Shaping a minibinder for the aromatic surface of a bacterial ATPase

The site on this bacterial ATPase poses a mixed chemical problem. Its strands and helices present aromatic rings and methionines, its loops carry further nonpolar side chains, and acidic, basic and polar groups lie among them. A binder has to cover the oily surfaces while leaving the polar groups either a partner or access to water.

The target sequence is: MTGHIAEAEVIVAASPRAVWGALTDPEQVRSWMAGTTLTTDWEVGSPITWQGEMDGKSYEDKGEVLEVEEGHRLSMTHYSPLMGQEDRPENYHTVTYTLTPTRDGRTTLALEQDGNDSQEQADQFSQSWQGMLESLKSTVESA

The starting design is a helical minibinder of 64 residues: GKEELKKKADIAGYFPFFRQVFYQKLRKNPEDIKELREVMSDEEIAKRLPGGDMEQYEKFLESL

In silico complex, binder last:
């Protein structure tokens, strides 16, 4: 992890296995991530893409799978062409999910994202990532 | 305020989920668009929304 780190965390009333499924199954991702289409084989070193659509136009963010520790840890890089930065390694960020079971049978899902230029930027991203994790929590707990 | 709204706008284009959330925020609170225009051009706002271009932004404005 480099630069300032954005962080988010939720406690999900579900097992680590259920939370892992929500993170890795494209059909579940589509449900909690506002219709996003996730495409990857979850092999370390393989591509991962996230496609969104509005009014028939699709947009694609992309990255590379870095770590897959089933039920515990998931890490990938992420780049968005819509932010106007060139597709170069320095414009990718590492996003890492960590799943930790709680004593009462729930799961703590934590997210970290590196590469922010300032603590202020990291704090703003933290708010956005937190909203995303809250969507995952709500969807999994309603299933 | 204007400053907090601009901060949210500045990162909204980063990820598909963020773009959708920001779109819904503006849709529910159209007066936020007026505040944004004081600190951002229409072209800059368009890039923070789904679609990412002026044509989609203009359609959005017409739908309000």
């Amino acid at each position: 992890m480099t630069g300032h780190i954005a962080e988010a965390e939720v406690i999900v009333a579900a097992s680590p296995r259920a939370v892992w499924g929500a993170l890795t199954d494209p059909e579940q991702v589509r449900s909690w991530m506002a219709g996003t289409t996730l495409t990857t084989d979850w092999e370390v070193g393989s591509p991962i893409t996230w496609q969104g659509e509005m009014d028939g136009k699709s947009y694609e963010d992309k990255g590379e799978v870095l770590e897959v520790e089933e039920g515990h840890r998931l890490s990938m890089t992420h780049y968005s062409p819509l932010m106007g930065q060139e597709d170069r390694p320095e414009n990718y960020h590492t996003v890492t999910y960590t799943l930790t079971p709680t004593r009462d049978g729930r799961t703590t899902l934590a997210l970290e994202q590196d590469g922010n230029d300032s603590q202020e930027q990291a704090d703003q991203f933290s708010q956005s990532w937190q909203g995303m994790l809250e969507s995952l929590k709500s969807t999994v707990e309603s299933a | 305020g204007k400053e907090e709204l601009k901060k949210k706008a500045d990162i909204a284009g980063y990820f598909p989920f963020f773009r959708q959330v920001f779109y819904q925020k503006l849709r529910k609170n159209p007066e936020d668009i007026k505040e944004l225009r004081e600190v951002m051009s229409d072209e800059e706002i368009a890039k923070r929304l789904p679609g990412g271009d002026m044509e989609q932004y203009e359609k959005f404005l017409e739908s309000l």

All structures and binding effects described here are predictions, not measurements, and may be mistaken.

At the start, binder residues Y14, F15, F17 and F18 form an aromatic cluster where the first helix turns into the second. They meet a target surface that includes M33, W50, F125, W129 and M132. Binder residues Y23 and P50 rest against target M54, while binder K7, R19 and D53 form salt bridges. Each candidate is made from the running best, initially this design, and compared with it.

The first candidate, K7Y, comes out behind in the prediction. In the binder's first helix, K7 forms a salt bridge with target E120 and lies against target Q124. Tyrosine cannot supply that positive charge, which may account for the setback. The candidate has no reliable modelled placement on the target, however, so the ring's contacts are unknown. Lysine stays.

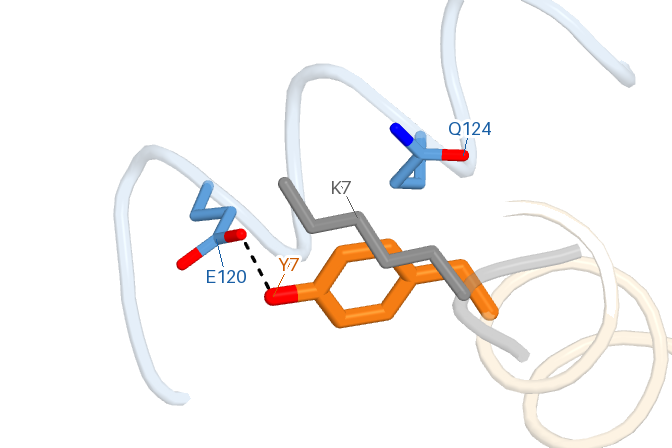
K7Y is shown near target E120 and Q124, with the old side chain in gray, the new one in orange and target residues in blue. Throughout, dashed lines are the polar contacts of just the one model drawn; the text goes by what most predictions agree on, which may be fewer bonds.

P16V is predicted to be strongly advantageous. At the beginning of the binder's second helix, proline rests against target D61. Valine keeps that contact, reaches target W50 and makes a backbone hydrogen bond to D61. Proline has no amide hydrogen to donate, so the substitution probably helps both by freeing a backbone donor and by placing a nonpolar branch against the tryptophan. The gain comes even though binder R19 loses its links to target D61 and S80. This candidate becomes the running best.

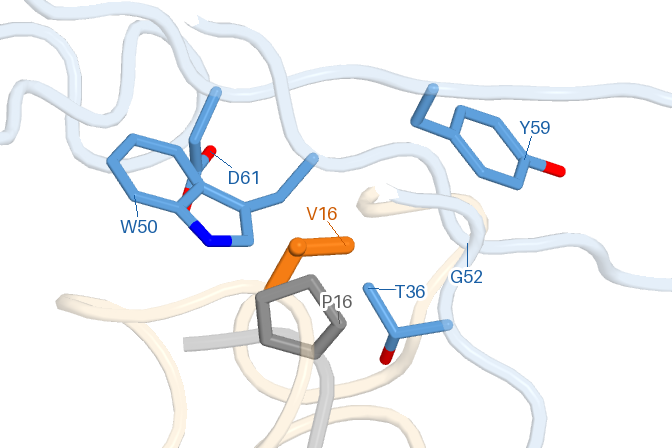
P16V is shown among target T36, W50, G52, Y59 and D61.

P50F comes out ahead in the prediction. In the binder's fourth helix, proline lies against target M54 and Y59, whereas phenylalanine only grazes these residues and target D55 and L82. Such light contact does not explain the gain. Elsewhere, binder R19 recovers its salt bridge to target D61 and its hydrogen bond to S80, and binder Y23 meets target D55, so the benefit may be indirect. P50F is carried forward with P16V.

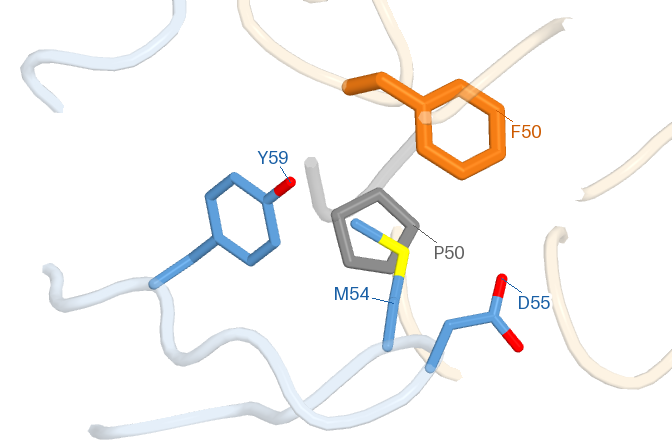
P50F is shown beside target M54, D55 and Y59, with the old binder superimposed on the new pose.

The neighboring substitution L49G is predicted to be damaging. Leucine only brushes target M54 and L82, and glycine makes no lasting contact. Although a few contacts appear elsewhere, binder Q20 loses its hold on target G52 and E53, and binder Y23 loses a hydrogen bond to target D55. Glycine favors helices poorly and offers no side chain for packing, so leucine may matter mainly for supporting the binder's shape. L49 is retained.

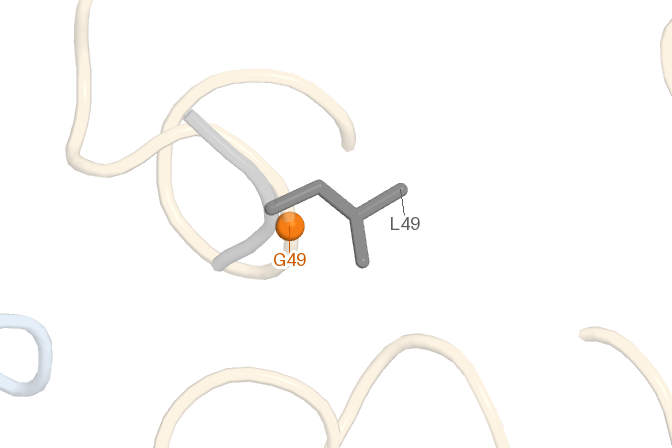
L49G is shown with no target residue near enough to be drawn.

The paired substitutions Y23L+R48I are predicted to be advantageous. Binder L23 keeps the tyrosine's contact with target M54 but gives up its packing and hydrogen bond with target D55. Binder I48 settles against target M83, which arginine had scarcely reached. In the central cluster, binder F15, V16 and F17 gain contacts with target V95, Y59 and W50, respectively, while binder R19 again loses its polar links. Aliphatic side chains plausibly suit the two methionines, but neither substitution can be credited separately. Both enter the running best.

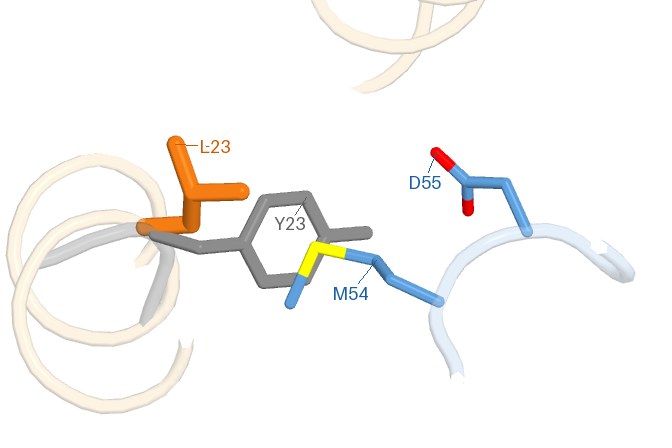
Y23L is shown next to target M54 and D55.

V21A is predicted to be tolerated, leaving the design about level with the running best. Valine and alanine alike make only glancing contact with target A34 and M132 from the binder's second helix. The extra methyl groups of valine apparently contribute little here. With no gain from the change, V21 remains.

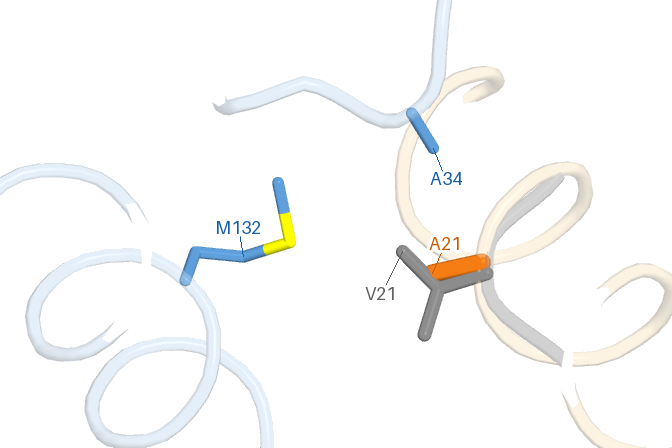
V21A is shown near target A34 and M132.

G51E comes out roughly even in the prediction. Glycine in this binder loop hardly reaches target L82, while glutamate lies against both L82 and target Y59. Meanwhile, binder R27 and F60 lose their packing with target M54. The gains and losses may cancel, a reminder that added contact at one position need not improve the whole interface. The running best keeps G51.

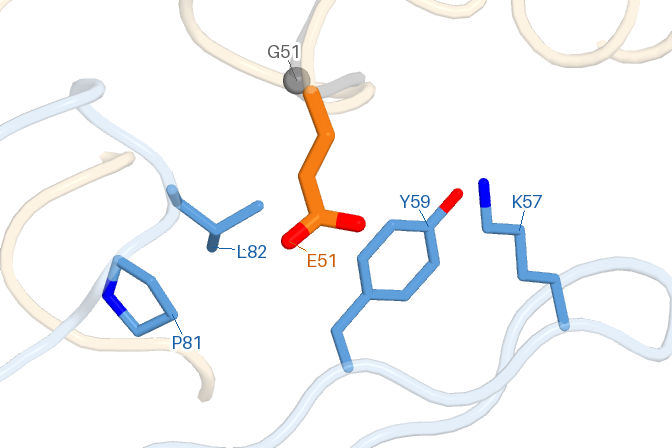
G51E is shown with target K57, Y59, P81 and L82.

F60R is predicted to be severely damaging. From the binder's fifth helix, phenylalanine covers target M54. Arginine instead forms a salt bridge with target D55, and binder R27 loses both its own bridge to D55 and its contact with M54. The new charge therefore seems to displace an existing ion pair while sacrificing nonpolar packing. The substitution is set aside.

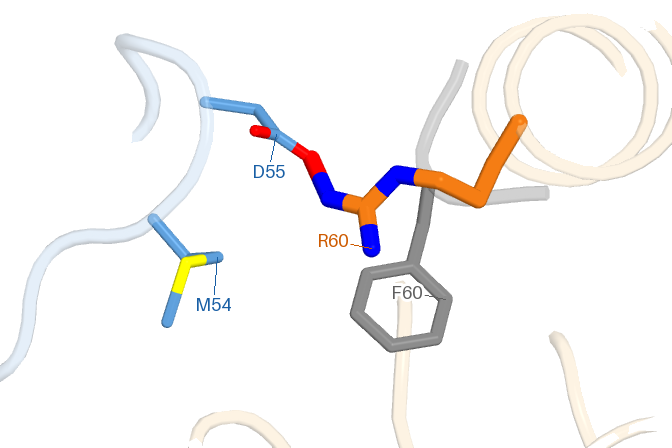
F60R is shown beside target M54 and D55.

F17Y+D53F falls far behind in the prediction. Binder Y17 still touches target M33 and M132 and adds A34, but lacks the phenylalanine's contacts with target W50, H78 and W129. Binder F53 lies against target K57 and S58, forfeiting the aspartate's salt bridge to K57. The binder also shifts on the target, and its F15 leaves target H93, V95 and Q113. A hydroxyl poorly accommodated among the rings, the missing ion pair, or both could be responsible. Neither substitution is kept.

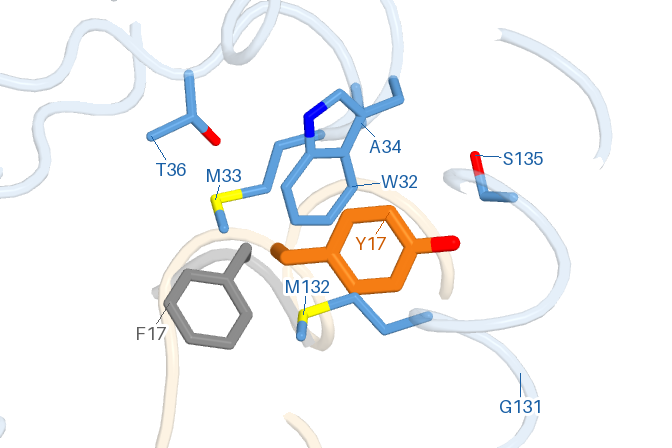
F17Y is shown amid target W32, M33, A34, T36, G131, M132 and S135.

With F60K, the predicted effect is again strongly damaging. Lysine maintains contact with target M54, as phenylalanine did, and adds a salt bridge to target D55. Other contacts rearrange, with binder G13 losing its backbone hydrogen bond to target S80 and binder F15 losing target V95. Taken with the arginine result, this suggests that a flexible cation is a poor replacement for the ring, even when it finds an acidic partner. F60 stays.

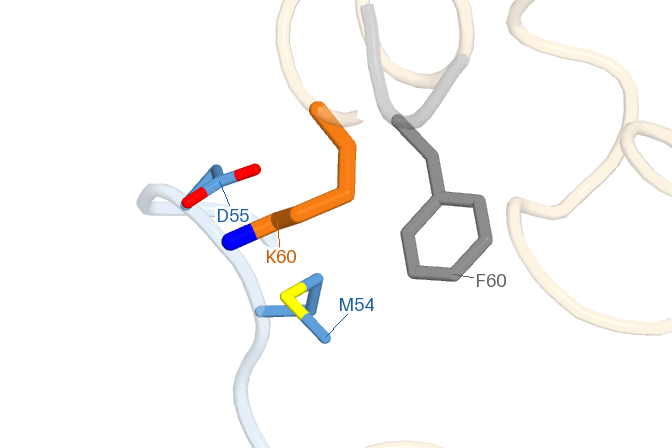
F60K is shown alongside target M54 and D55.

I11A comes out far behind the running best in the prediction. Isoleucine in the binder's first helix spans target Q124 and F125, whereas alanine reaches only F125. Nearby, the backbone hydrogen bond to target S80 passes from binder G13 to Y14, and binder F15 and V16 lose target V95 and W50, respectively. The larger branched side chain probably helps seat this whole segment, and it is retained.

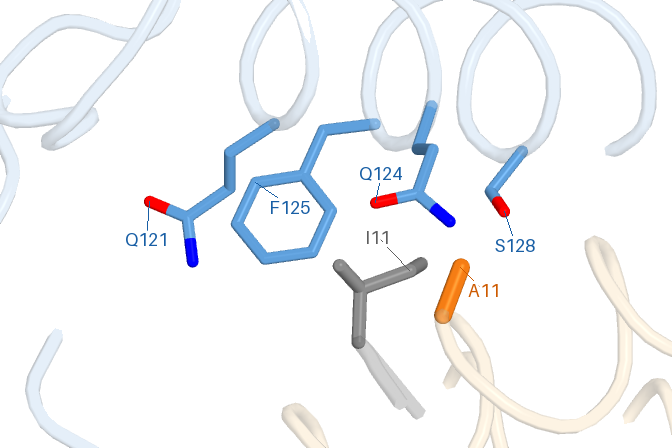
I11A is shown facing target Q121, Q124, F125 and S128.

R27A is predicted to be highly damaging. Arginine in the binder's second helix both lies against target M54 and pairs with target D55, and alanine has no persistent contact with the target. Binder F15 also exchanges target H93, V95 and Q113 for M33 and W50. Arginine appears well matched to this target loop because its hydrocarbon stem can meet the methionine while its charged tip meets the aspartate. The running best is unchanged.

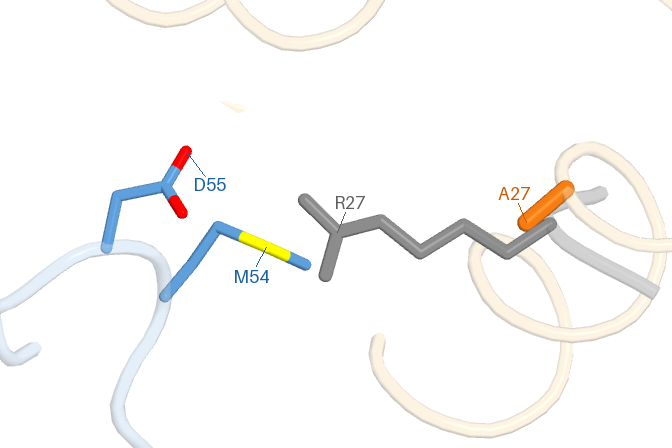
R27A is shown near target M54 and D55.

V16P, which restores the starting residue, lands far behind in the prediction. Valine touches target W50, Y59 and D61 and donates a backbone hydrogen bond to D61. Proline touches target T36 and D61 but cannot make that bond, and neighboring binder F15 loses target H93, V95 and Q113. The preference for valine thus holds in both directions and in different sequence backgrounds, although packing and hydrogen bonding cannot be weighed separately. V16 is kept.

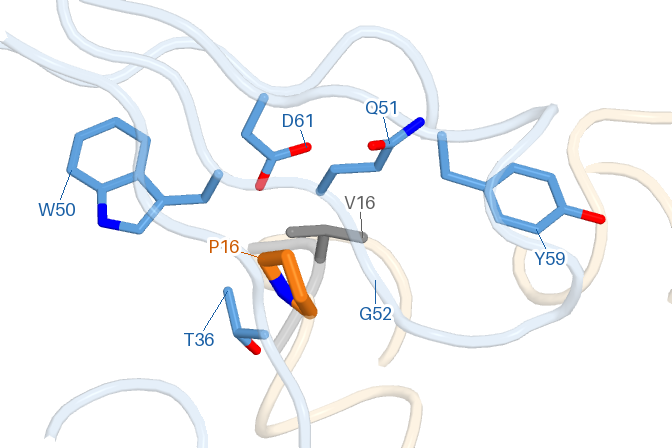
V16P is shown among target T36, W50, Q51, G52, Y59 and D61.

For F15A, the prediction is severely damaging. From the loop between the binder's first two helices, phenylalanine reaches target H78, H93, V95, Q113, F125 and W129. Alanine merely skims target D61 and H78, and binder V16 also loses target W50. Removing the ring most likely leaves unfilled space between the target's strands and helix. F15 remains in place.

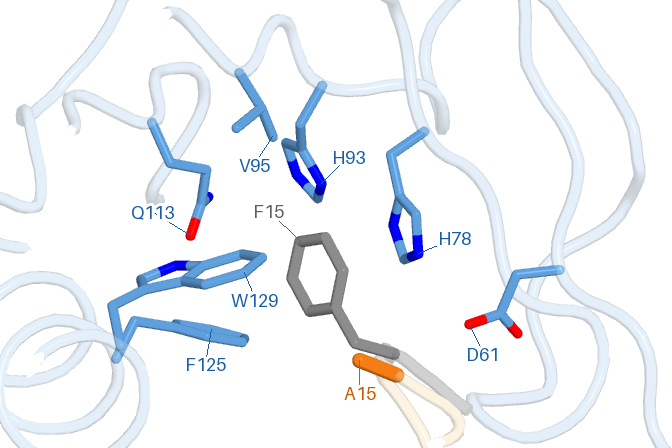
F15A is shown with target D61, H78, H93, V95, Q113, F125 and W129.

I11V+F17W comes out behind in the prediction. Both new residues keep their predecessors' partners: target Q124 and F125 for binder V11, and target M33, W50, H78, W129 and M132 for binder W17. The direct contacts therefore do not explain the result. Binder F15 loses target V95, and binder R27 and F60 lose their packing with target M54, which may reflect a poorer overall fit. The cost cannot be assigned to either substitution, and neither is adopted.

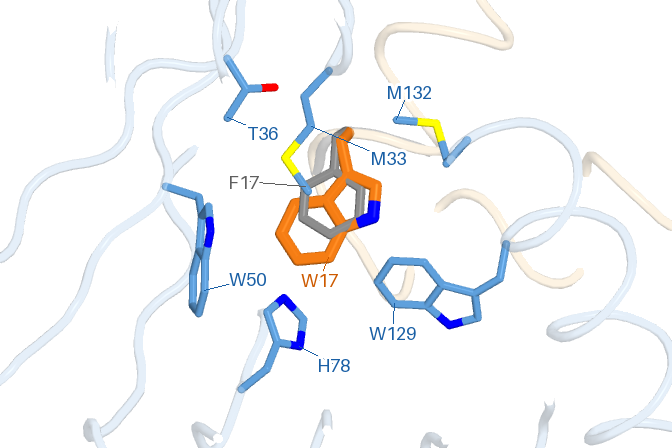
F17W is shown amid target M33, T36, W50, H78, W129 and M132.

F50Y is predicted to be damaging. Phenylalanine in the running best lightly touches target Y59 and L82, while tyrosine rests against target M54. Binder F60 loses that same methionine, binder R19 loses target L82, and binder Q24 loses its hydrogen bond to the backbone of target A34. The added hydroxyl may favor a ring position that disturbs its neighbors. F50 is retained.

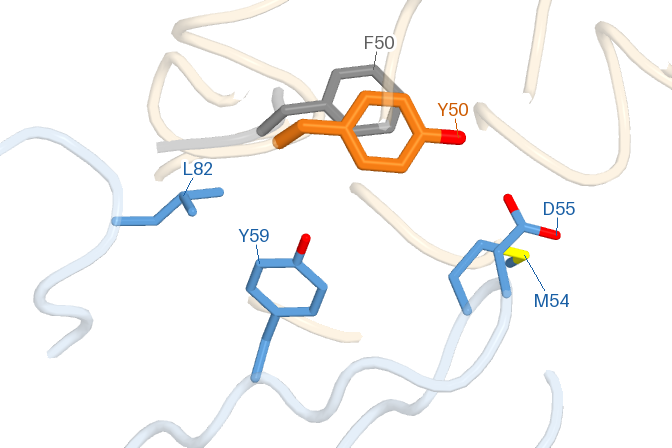
F50Y is shown beside target M54, D55, Y59 and L82.

The best design overall carries P16V+Y23L+R48I+P50F. It comes out far ahead of the start in the prediction, and its interface is modelled with confidence. Its sequence is: GKEELKKKADIAGYFVFFRQVFLQKLRKNPEDIKELREVMSDEEIAKILFGGDMEQYEKFLESL

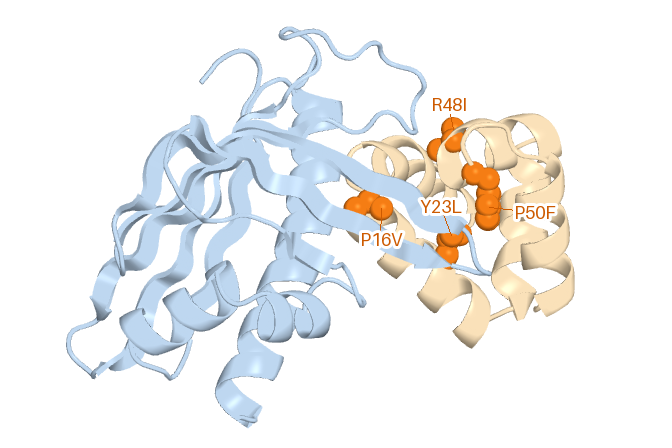
The whole final complex is shown with the target in pale blue, the binder in pale orange and the side chains that differ from the start as orange spheres.

For this target, the predictions favor a closely fitted nonpolar center. On the binder, that means isoleucine at position 11 against target Q124 and F125, phenylalanine at 15 reaching toward target H93 and V95, and valine at 16, with its side chain on target W50 and its backbone free to bond to target D61. Phenylalanine is also the best supported choice at binder position 17, though its alternatives appear only in paired substitutions. Binder Y14 and F18 complete the modelled cluster but are untested.

Around target M54 and D55, the predictions favor arginine at binder position 27 and phenylalanine at 60, supported by leucine at 49 and phenylalanine at 50. Binder L23 and I48 are favored as a pair, each facing a target methionine. Binder K7 is preferred to tyrosine, and binder D53 is reasonably kept opposite target K57, while positions 21 and 51 show some latitude. The changes to avoid are proline at binder position 16, alanine at 11, 15 or 27, glycine at 49, tyrosine at 50, and a positive charge in place of the ring at 60, even when it offers a new salt bridge.